Student: What chemical problem does this site on the DUF1491 domain-containing protein from Hyphomicrobiales pose for an antibody Fv?

Target: MVRLTSDFWVSALIRKVEGAGGFAYLARRGAGEAGAIFVRVSGCSGRSDLYAPAPQASYDDEADGERRFQRILHEADDLAIGERMEREIRFDPDLWLVELENIGATAEFLALAPEN

Starting Fv: VH: QVQLQQSDAELVKPGASVKISCKASGYDFSMYSMHWAKQKPEQGLEWIGYIFALFGTIKYNEKFKGKATLTADKSSSTAYMQLNSLTSEDSAVYFCKRNRFDHWGQGTTLTVSS VL: DIQMTQSPASLSVSVGETVTITCRASENIGYGLAWYQQKQGKSPQLLVYARRNLADGVPSRFSGSGSGTQYSLKINSLQSEDFGSYYCQHVSPNSRTFGGGTRLEIK

The two are predicted to dock like this:
Amino acid sequence: MVRLTSDFWVSALIRKVEGAGGFAYLARRGAGEAGAIFVRVSGCSGRSDLYAPAPQASYDDEADGERRFQRILHEADDLAIGERMEREIRFDPDLWLVELENIGATAEFLALAPEN
Amino acid sequence: QVQLQQSDAELVKPGASVKISCKASGYDFSMYSMHWAKQKPEQGLEWIGYIFALFGTIKYNEKFKGKATLTADKSSSTAYMQLNSLTSEDSAVYFCKRNRFDHWGQGTTLTVSS
Amino acid sequence: DIQMTQSPASLSVSVGETVTITCRASENIGYGLAWYQQKQGKSPQLLVYARRNLADGVPSRFSGSGSGTQYSLKINSLQSEDFGSYYCQHVSPNSRTFGGGTRLEIK
Repeated sequence: MVRLTSDFWVSALIRKVEGAGGFAYLARRGAGEAGAIFVRVSGCSGRSDLYAPAPQASYDDEADGERRFQRILHEADDLAIGERMEREIRFDPDLWLVELENIGATAEFLALAPEN
Repeated sequence: QVQLQQSDAELVKPGASVKISCKASGYDFSMYSMHWAKQKPEQGLEWIGYIFALFGTIKYNEKFKGKATLTADKSSSTAYMQLNSLTSEDSAVYFCKRNRFDHWGQGTTLTVSS
Repeated sequence: DIQMTQSPASLSVSVGETVTITCRASENIGYGLAWYQQKQGKSPQLLVYARRNLADGVPSRFSGSGSGTQYSLKINSLQSEDFGSYYCQHVSPNSRTFGGGTRLEIK
């Protein structure tokens, strides 16, 4: 099973969100082949959830190359989101950031890892 | 409270350039995209592009590449749109807008006199 | 490119009446349609997104519907503050195509 490139995956996410009537845009372009993908989901209150790649459990054939995400910030203000992303970029300058707005249930668009 | 204050109306000659400003307050300017749209009198809107100031990410509607240049100054929380090589077809009201929802500037009228 | 054809271009109605404005896309756009209201001299305001979801603060007398290539905005029991212009918009990664608008006037 060939995993989608980050560039293609991000483009597909944006199209899916917009086709469902939500708003999506690219806040930061990362490395096209395999850059880590972060997603910020903004709610109506002006606070946001931030999602990072979850550890892959397996590359096995039953896994469709699915990218899984874990929520690393919940209902965070802009300062917390910005500081976290600056730290993540210092660690990995190749990462992507996609912004989603008014999408309803995040699980319809992102495969989520269980939270602890 | 979110406010977007745009610069005053402009009257310019064909061939000139103009730079329209949009000063943001009431939120973290660098953490949201700023979009620009054009509206000619009695016509619909056209999306021009956006800038995400924290990372300097810019995307243009292909129709406006070369016509419009988007910039931002994080320290003053101000987005700018420069329009070049003006013609009468550029006469319009231009809006800045934070993301797609709810927060528009008041509009800047540009008149390109022949 | 997707073309959005909006009708009617203008409409004269009285307070209390029910109005339907239509928007036709040149190809299937799914749920990716929004409606905006614009009062004269003001910026546009989002009214409906994802073809039928009301934006915050929008009264329930507004409703959106449709799918595929044909979409409608319905305004029940018009109020005086509802007069103005209405625009549909197809949201797209490469362009944000708007309809030509409908001007709603007091009869």

Tutor: The site mixes exposed aromatic rings and strand backbone with charged side chains, so a binder must cover greasy surface while satisfying nearby polar groups. All complexes and binding outcomes here are computed, not measured. Numbering is sequential along each chain; HC and LC mark the binder's heavy and light chains, and unmarked residues are the target's.

Student: What does HC R100G do in the first trial?

Tutor: It is predicted to be strongly deleterious. This CDR-H3 arginine only grazes F23 and E101, yet the variant has no reliable pose. Glycine may leave the loop too flexible or the space unfilled.

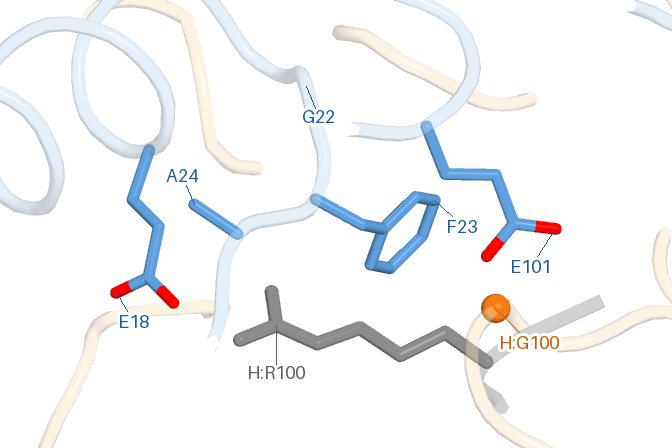
HC R100G overlaid on the earlier pose near F23 and E101, with the old side chain gray, the new residue orange and target residues blue. The close-ups each come from a single predicted structure, whose polar contacts are dashed; the description keeps to bonds found in a majority of the models.

Student: And HC N99R with LC I29S and D56N?

Tutor: Predicted binding is much weaker. HC N99 packs against and hydrogen-bonds to Y25, while the LC positions make little or no contact. The variant cannot be placed confidently; arginine may crowd the site, but no substitution is isolated.

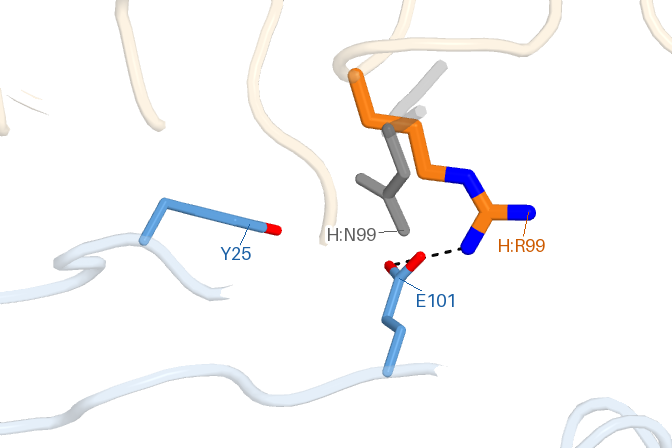
HC N99R beside Y25 and E101.

Student: What about LC Y31K in CDR-L1?

Tutor: It is predicted to strengthen binding and enters the working design. Lysine keeps tyrosine's backbone hydrogen bond to G19 and packing on A20, so the ring seems dispensable. LC P93 gains contact with R15, but the contacts do not clearly explain the improvement.

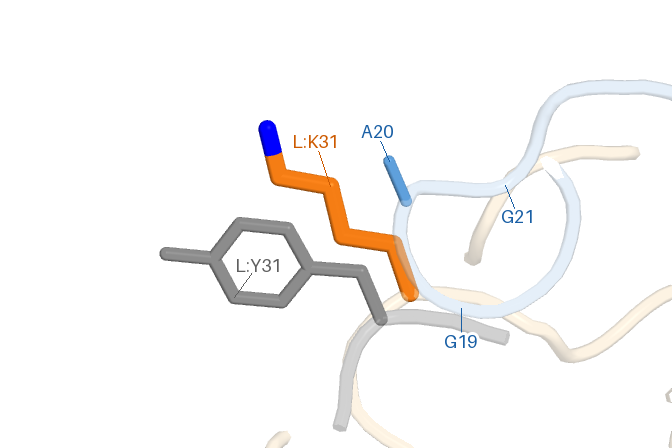
LC Y31K beside G19, A20 and G21.

Student: How does HC Y50V fare?

Tutor: It is predicted to weaken binding greatly. This CDR-H2 tyrosine lies against Y25 and hydrogen-bonds to the L26 backbone. Valine leaves the pose uncertain, probably because it lacks both the reach and the polar tip.

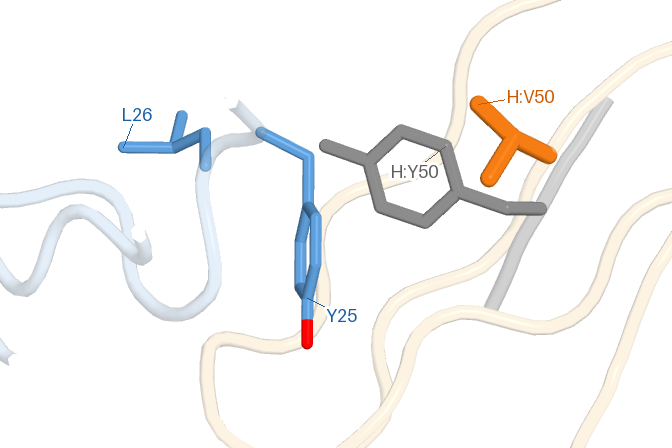
HC Y50V overlaid on the earlier pose near Y25 and L26.

Student: What about HC Y32L with L54I?

Tutor: The pair is predicted to be strongly deleterious, with no dependable pose. HC Y32 hydrogen-bonds to D78, which leucine's side chain cannot do, whereas HC L54 merely brushes E86. That makes the lost tyrosine the likelier cause.

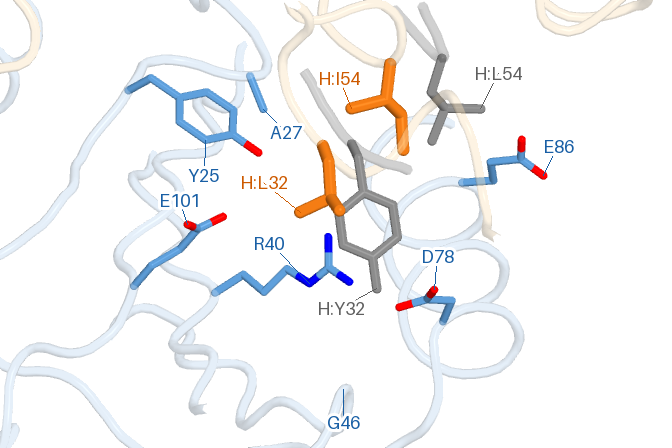
HC Y32L and L54I overlaid on the earlier pose near R40, D78 and E86.

Student: And HC D28T with R100W?

Tutor: Predicted binding is stronger, and both join the working design. In CDR-H1, threonine packs against and hydrogen-bonds to D78, which aspartate scarcely reaches and may repel. Tryptophan keeps the packing on F23 but gives up arginine's salt bridge to E101 in the preceding design. Either substitution could supply the gain.

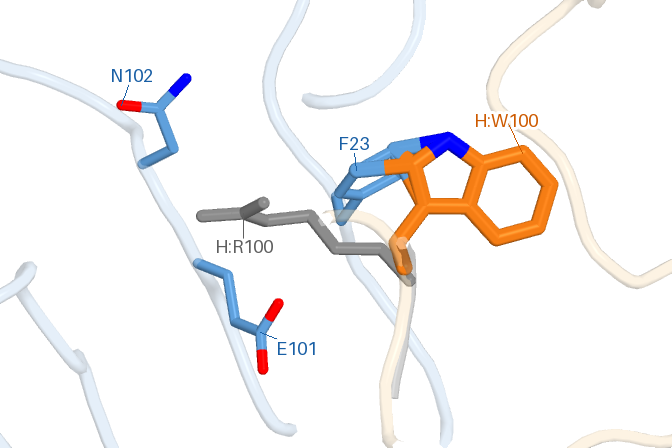
HC R100W beside F23, E101 and N102.

Student: What follows from HC Y50W with LC G32S and Y49Q?

Tutor: Predicted binding is far weaker. LC S32 gains a hydrogen bond to the E18 backbone, and LC Q49 bonds to the G21 backbone and N102. However, tryptophan retains Y25 packing without the L26 bond, and HC S33 loses its backbone bond to Y25. Those losses along the strand may outweigh the gains.

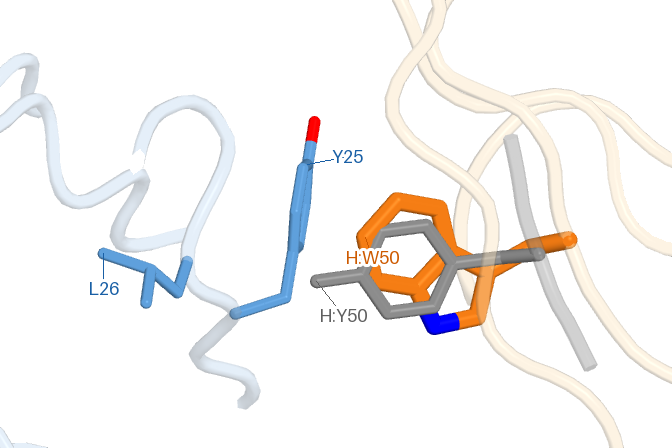
HC Y50W beside Y25 and L26.

Student: And HC Y50F alone?

Tutor: It is predicted to be deleterious, though less so than valine. The ring still meets Y25, but the L26 hydrogen bond disappears. Since only the hydroxyl is removed, that bond probably contributes.

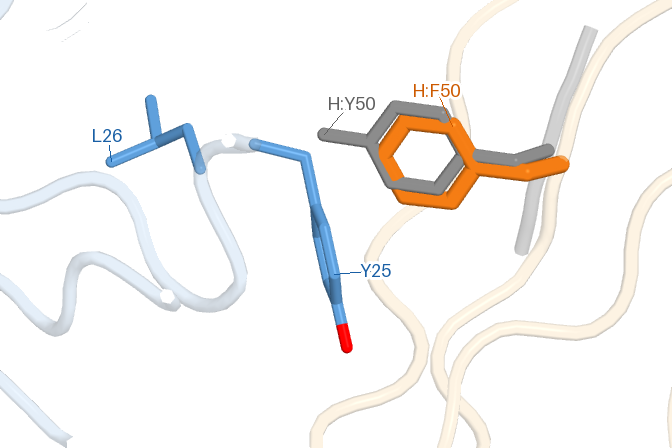
HC Y50F beside Y25 and L26.

Student: What about HC S33A with LC K31H and S92H?

Tutor: Together they are predicted to weaken binding. HC A33 and LC H31 preserve the contacts with Y25, G19 and A20. LC H92 now bonds to E18 through backbone, and HC F101 leaves N102. These modest shifts identify no clear cause.

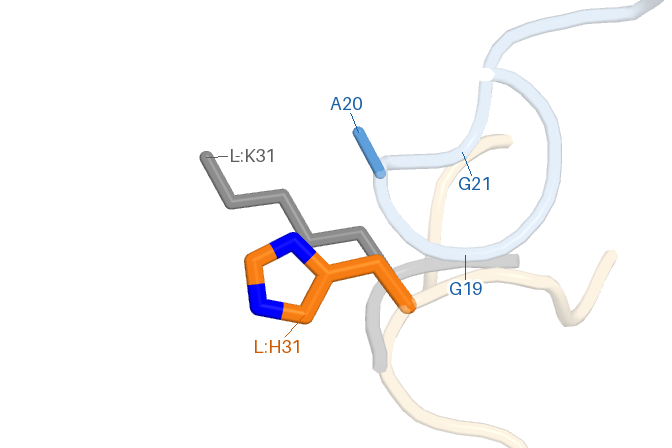
LC K31H beside G19, A20 and G21.

Student: And HC Y50W with L54F?

Tutor: Predicted binding is much weaker, and no pose is convincing. HC L54 only skims G82 and E86, so a ring there might crowd that helix. Losing HC Y50's hydroxyl is also suspect, since every replacement tried there fares worse.

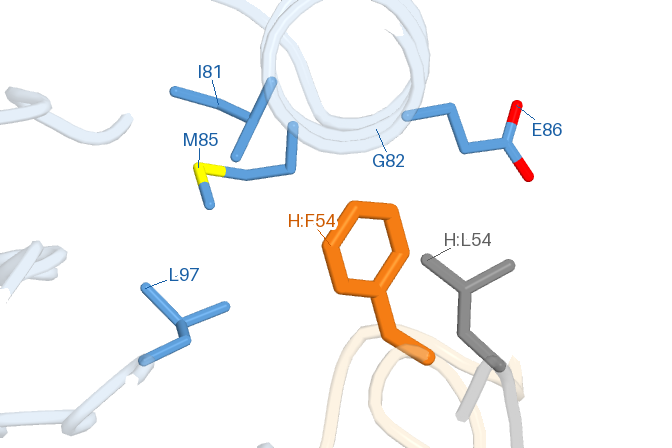
HC L54F overlaid on the earlier pose near G82, M85 and E86.

Student: How about HC W100M and F101I with LC S92N?

Tutor: The combination is predicted to be deleterious. Methionine still touches F23, and isoleucine F23 and N102, but perhaps less snugly than the rings. Hydrogen bonds from LC position 92 to E18 and HC T28 to D78 vanish, and new ones to Y25 apparently do not compensate.

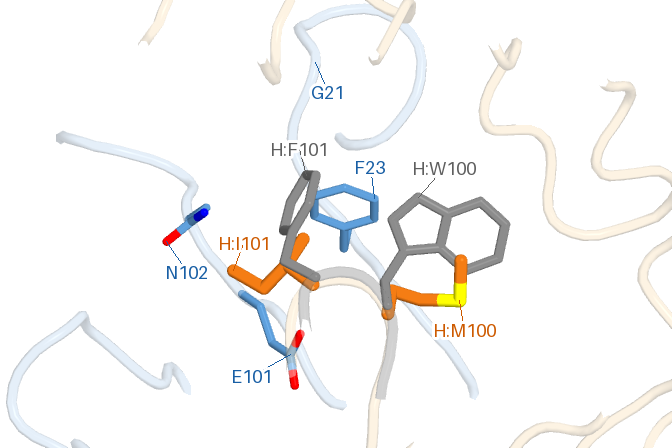
HC W100M and F101I near F23, E101 and N102.

Student: What do HC F52Y and N99S with LC V91D do?

Tutor: They are predicted to be beneficial, and the working design takes all three. Tyrosine keeps the packing on Y25, A27 and E99 while adding a hydrogen bond to E99. Serine retains asparagine's bond to E101 and packs against Y25, and HC W100 now reaches E101 and N102. LC D91 touches E18 and F23 as valine does. The added hydroxyl at HC position 52 plausibly helps, but the credit cannot be divided.

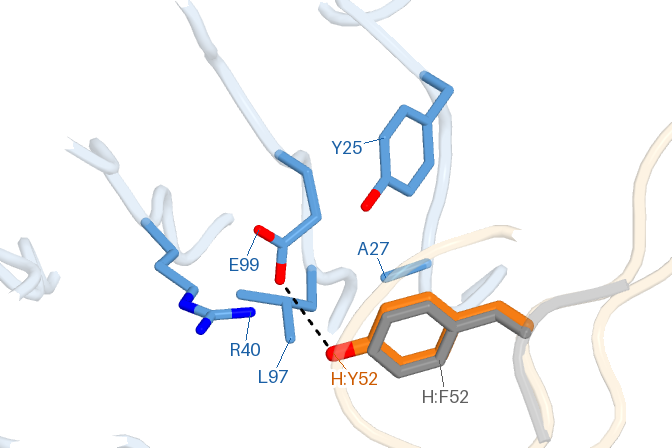
HC F52Y beside Y25, A27 and E99.

Student: And HC M31F with Y52R?

Tutor: These are predicted to weaken binding sharply, leaving the pose unresolved. HC M31 nestles against R40, D78, I81 and G82, where a rigid ring may not fit. Arginine could pair with E99, but sacrifices the ring against Y25 and A27.

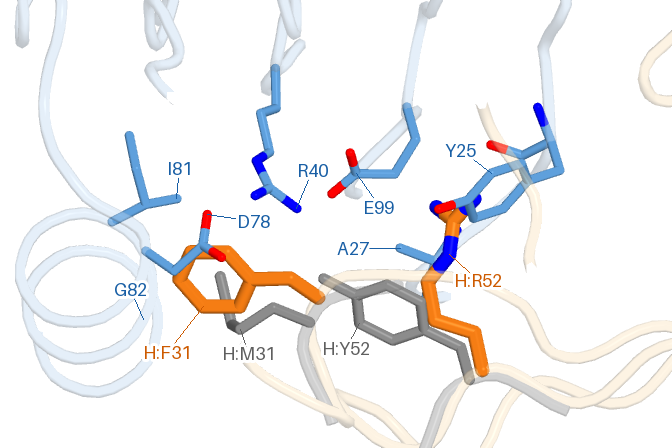
HC M31F and Y52R overlaid on the earlier pose near Y25, D78, I81 and E99.

Student: What about HC Y52F and L54Y with LC G30V?

Tutor: Predicted binding is weaker. HC Y54 gains hydrogen bonds to E86 and the G82 backbone, while LC V30, like glycine, hardly meets G19. HC F52 loses the E99 bond, consistent with a useful hydroxyl there, although LC D91 also slips off E18.

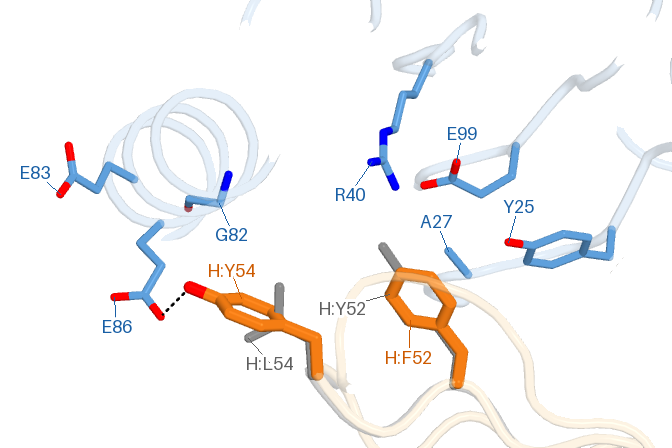
HC Y52F and L54Y near Y25, G82, E86 and E99.

Student: And HC Y32H and S99Q with LC D91V?

Tutor: The set is predicted to be strongly deleterious. Histidine keeps tyrosine's bond to D78 but loses the one to R40. Glutamine holds E101 without packing on Y25, and both LC V91 and HC H35 lose F23. Poorer coverage of these target rings may contribute.

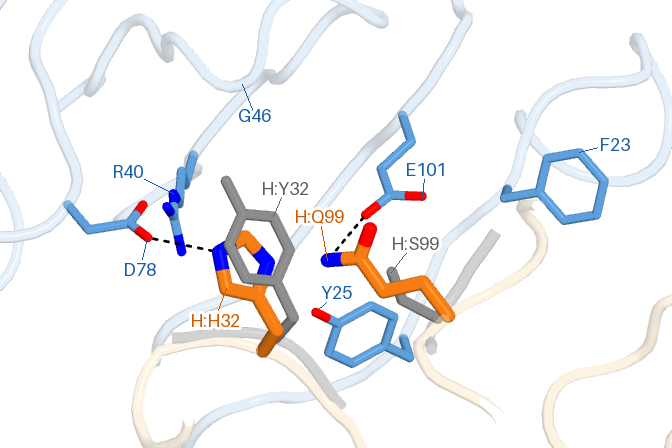
HC Y32H and S99Q near Y25, R40, D78 and E101.

Student: How do HC W100P, LC D91V and LC R96Y fare?

Tutor: Predicted binding is far weaker, with no trustworthy pose. All three original residues touch F23. Proline also constrains the loop and lacks a backbone NH, which may disrupt HC W100's backbone bond to E101. Tyrosine cannot reproduce LC R96's salt bridge to E18.

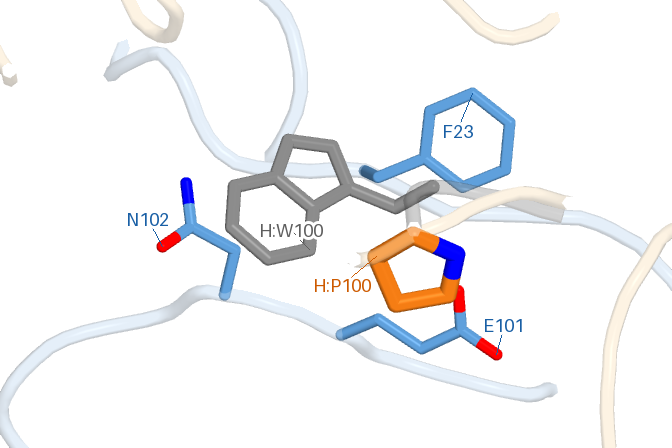
HC W100P overlaid on the earlier pose near F23, E101 and N102.

Student: What about HC F55H?

Tutor: It is predicted to weaken binding greatly. This CDR-H2 phenylalanine rests against R28 and I89, whereas the histidine variant finds no settled pose. A smaller, more polar ring probably suits that patch poorly.

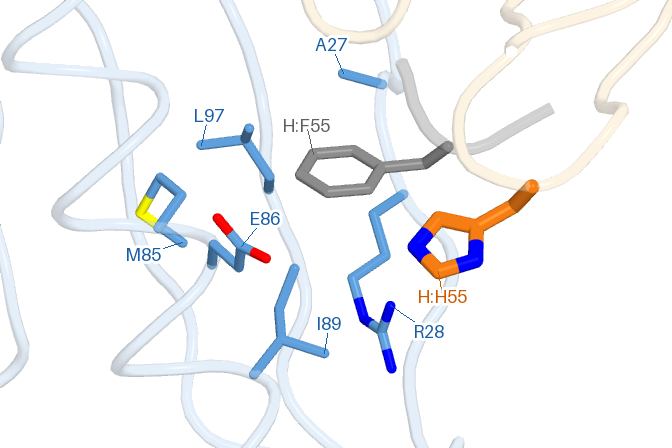
HC F55H near R28 and I89.

Student: Which design is best overall?

Tutor: The working design, with HC D28T, F52Y, N99S and R100W plus LC Y31K and V91D. Its modeled interface is confident, and predicted binding is much stronger than at the start.

Final Fv: VH: QVQLQQSDAELVKPGASVKISCKASGYTFSMYSMHWAKQKPEQGLEWIGYIYALFGTIKYNEKFKGKATLTADKSSSTAYMQLNSLTSEDSAVYFCKRSWFDHWGQGTTLTVSS VL: DIQMTQSPASLSVSVGETVTITCRASENIGKGLAWYQQKQGKSPQLLVYARRNLADGVPSRFSGSGSGTQYSLKINSLQSEDFGSYYCQHDSPNSRTFGGGTRLEIK

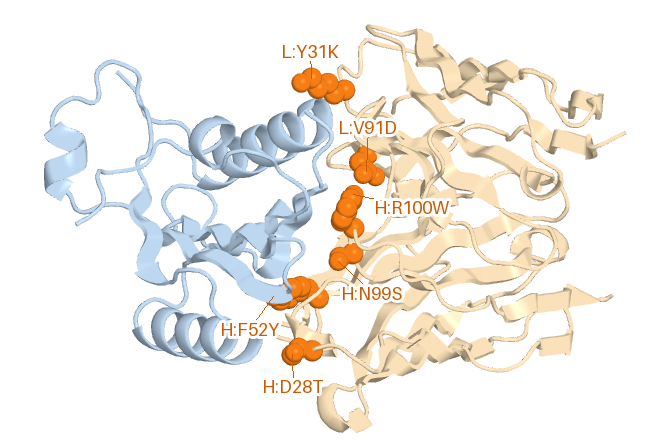
The final complex, with the target pale blue, the binder pale orange and side chains that differ from the start as orange spheres.

Student: So what does this target want from a binder?

Tutor: The predictions favor rings against its strands, with hydroxyls where a polar partner is within reach. Single substitutions give the clearest support: tyrosine at HC 50 for Y25 and the L26 backbone, phenylalanine at HC 55 for R28 and I89, and lysine over tyrosine at LC 31.

Combined trials suggest tyrosine at HC 52 for E99, tryptophan at HC 100 over F23, and a small polar residue at HC 99. Around D78 they favor threonine, flexible methionine and tyrosine at HC 28, 31 and 32. Near E18, the best design has LC D91, S92 and the salt-bridging LC R96.

Avoid glycine and probably proline at HC 100, histidine at HC 55, and trading the hydrogen bonds of HC Y32, Y50 and Y52 for new contacts elsewhere.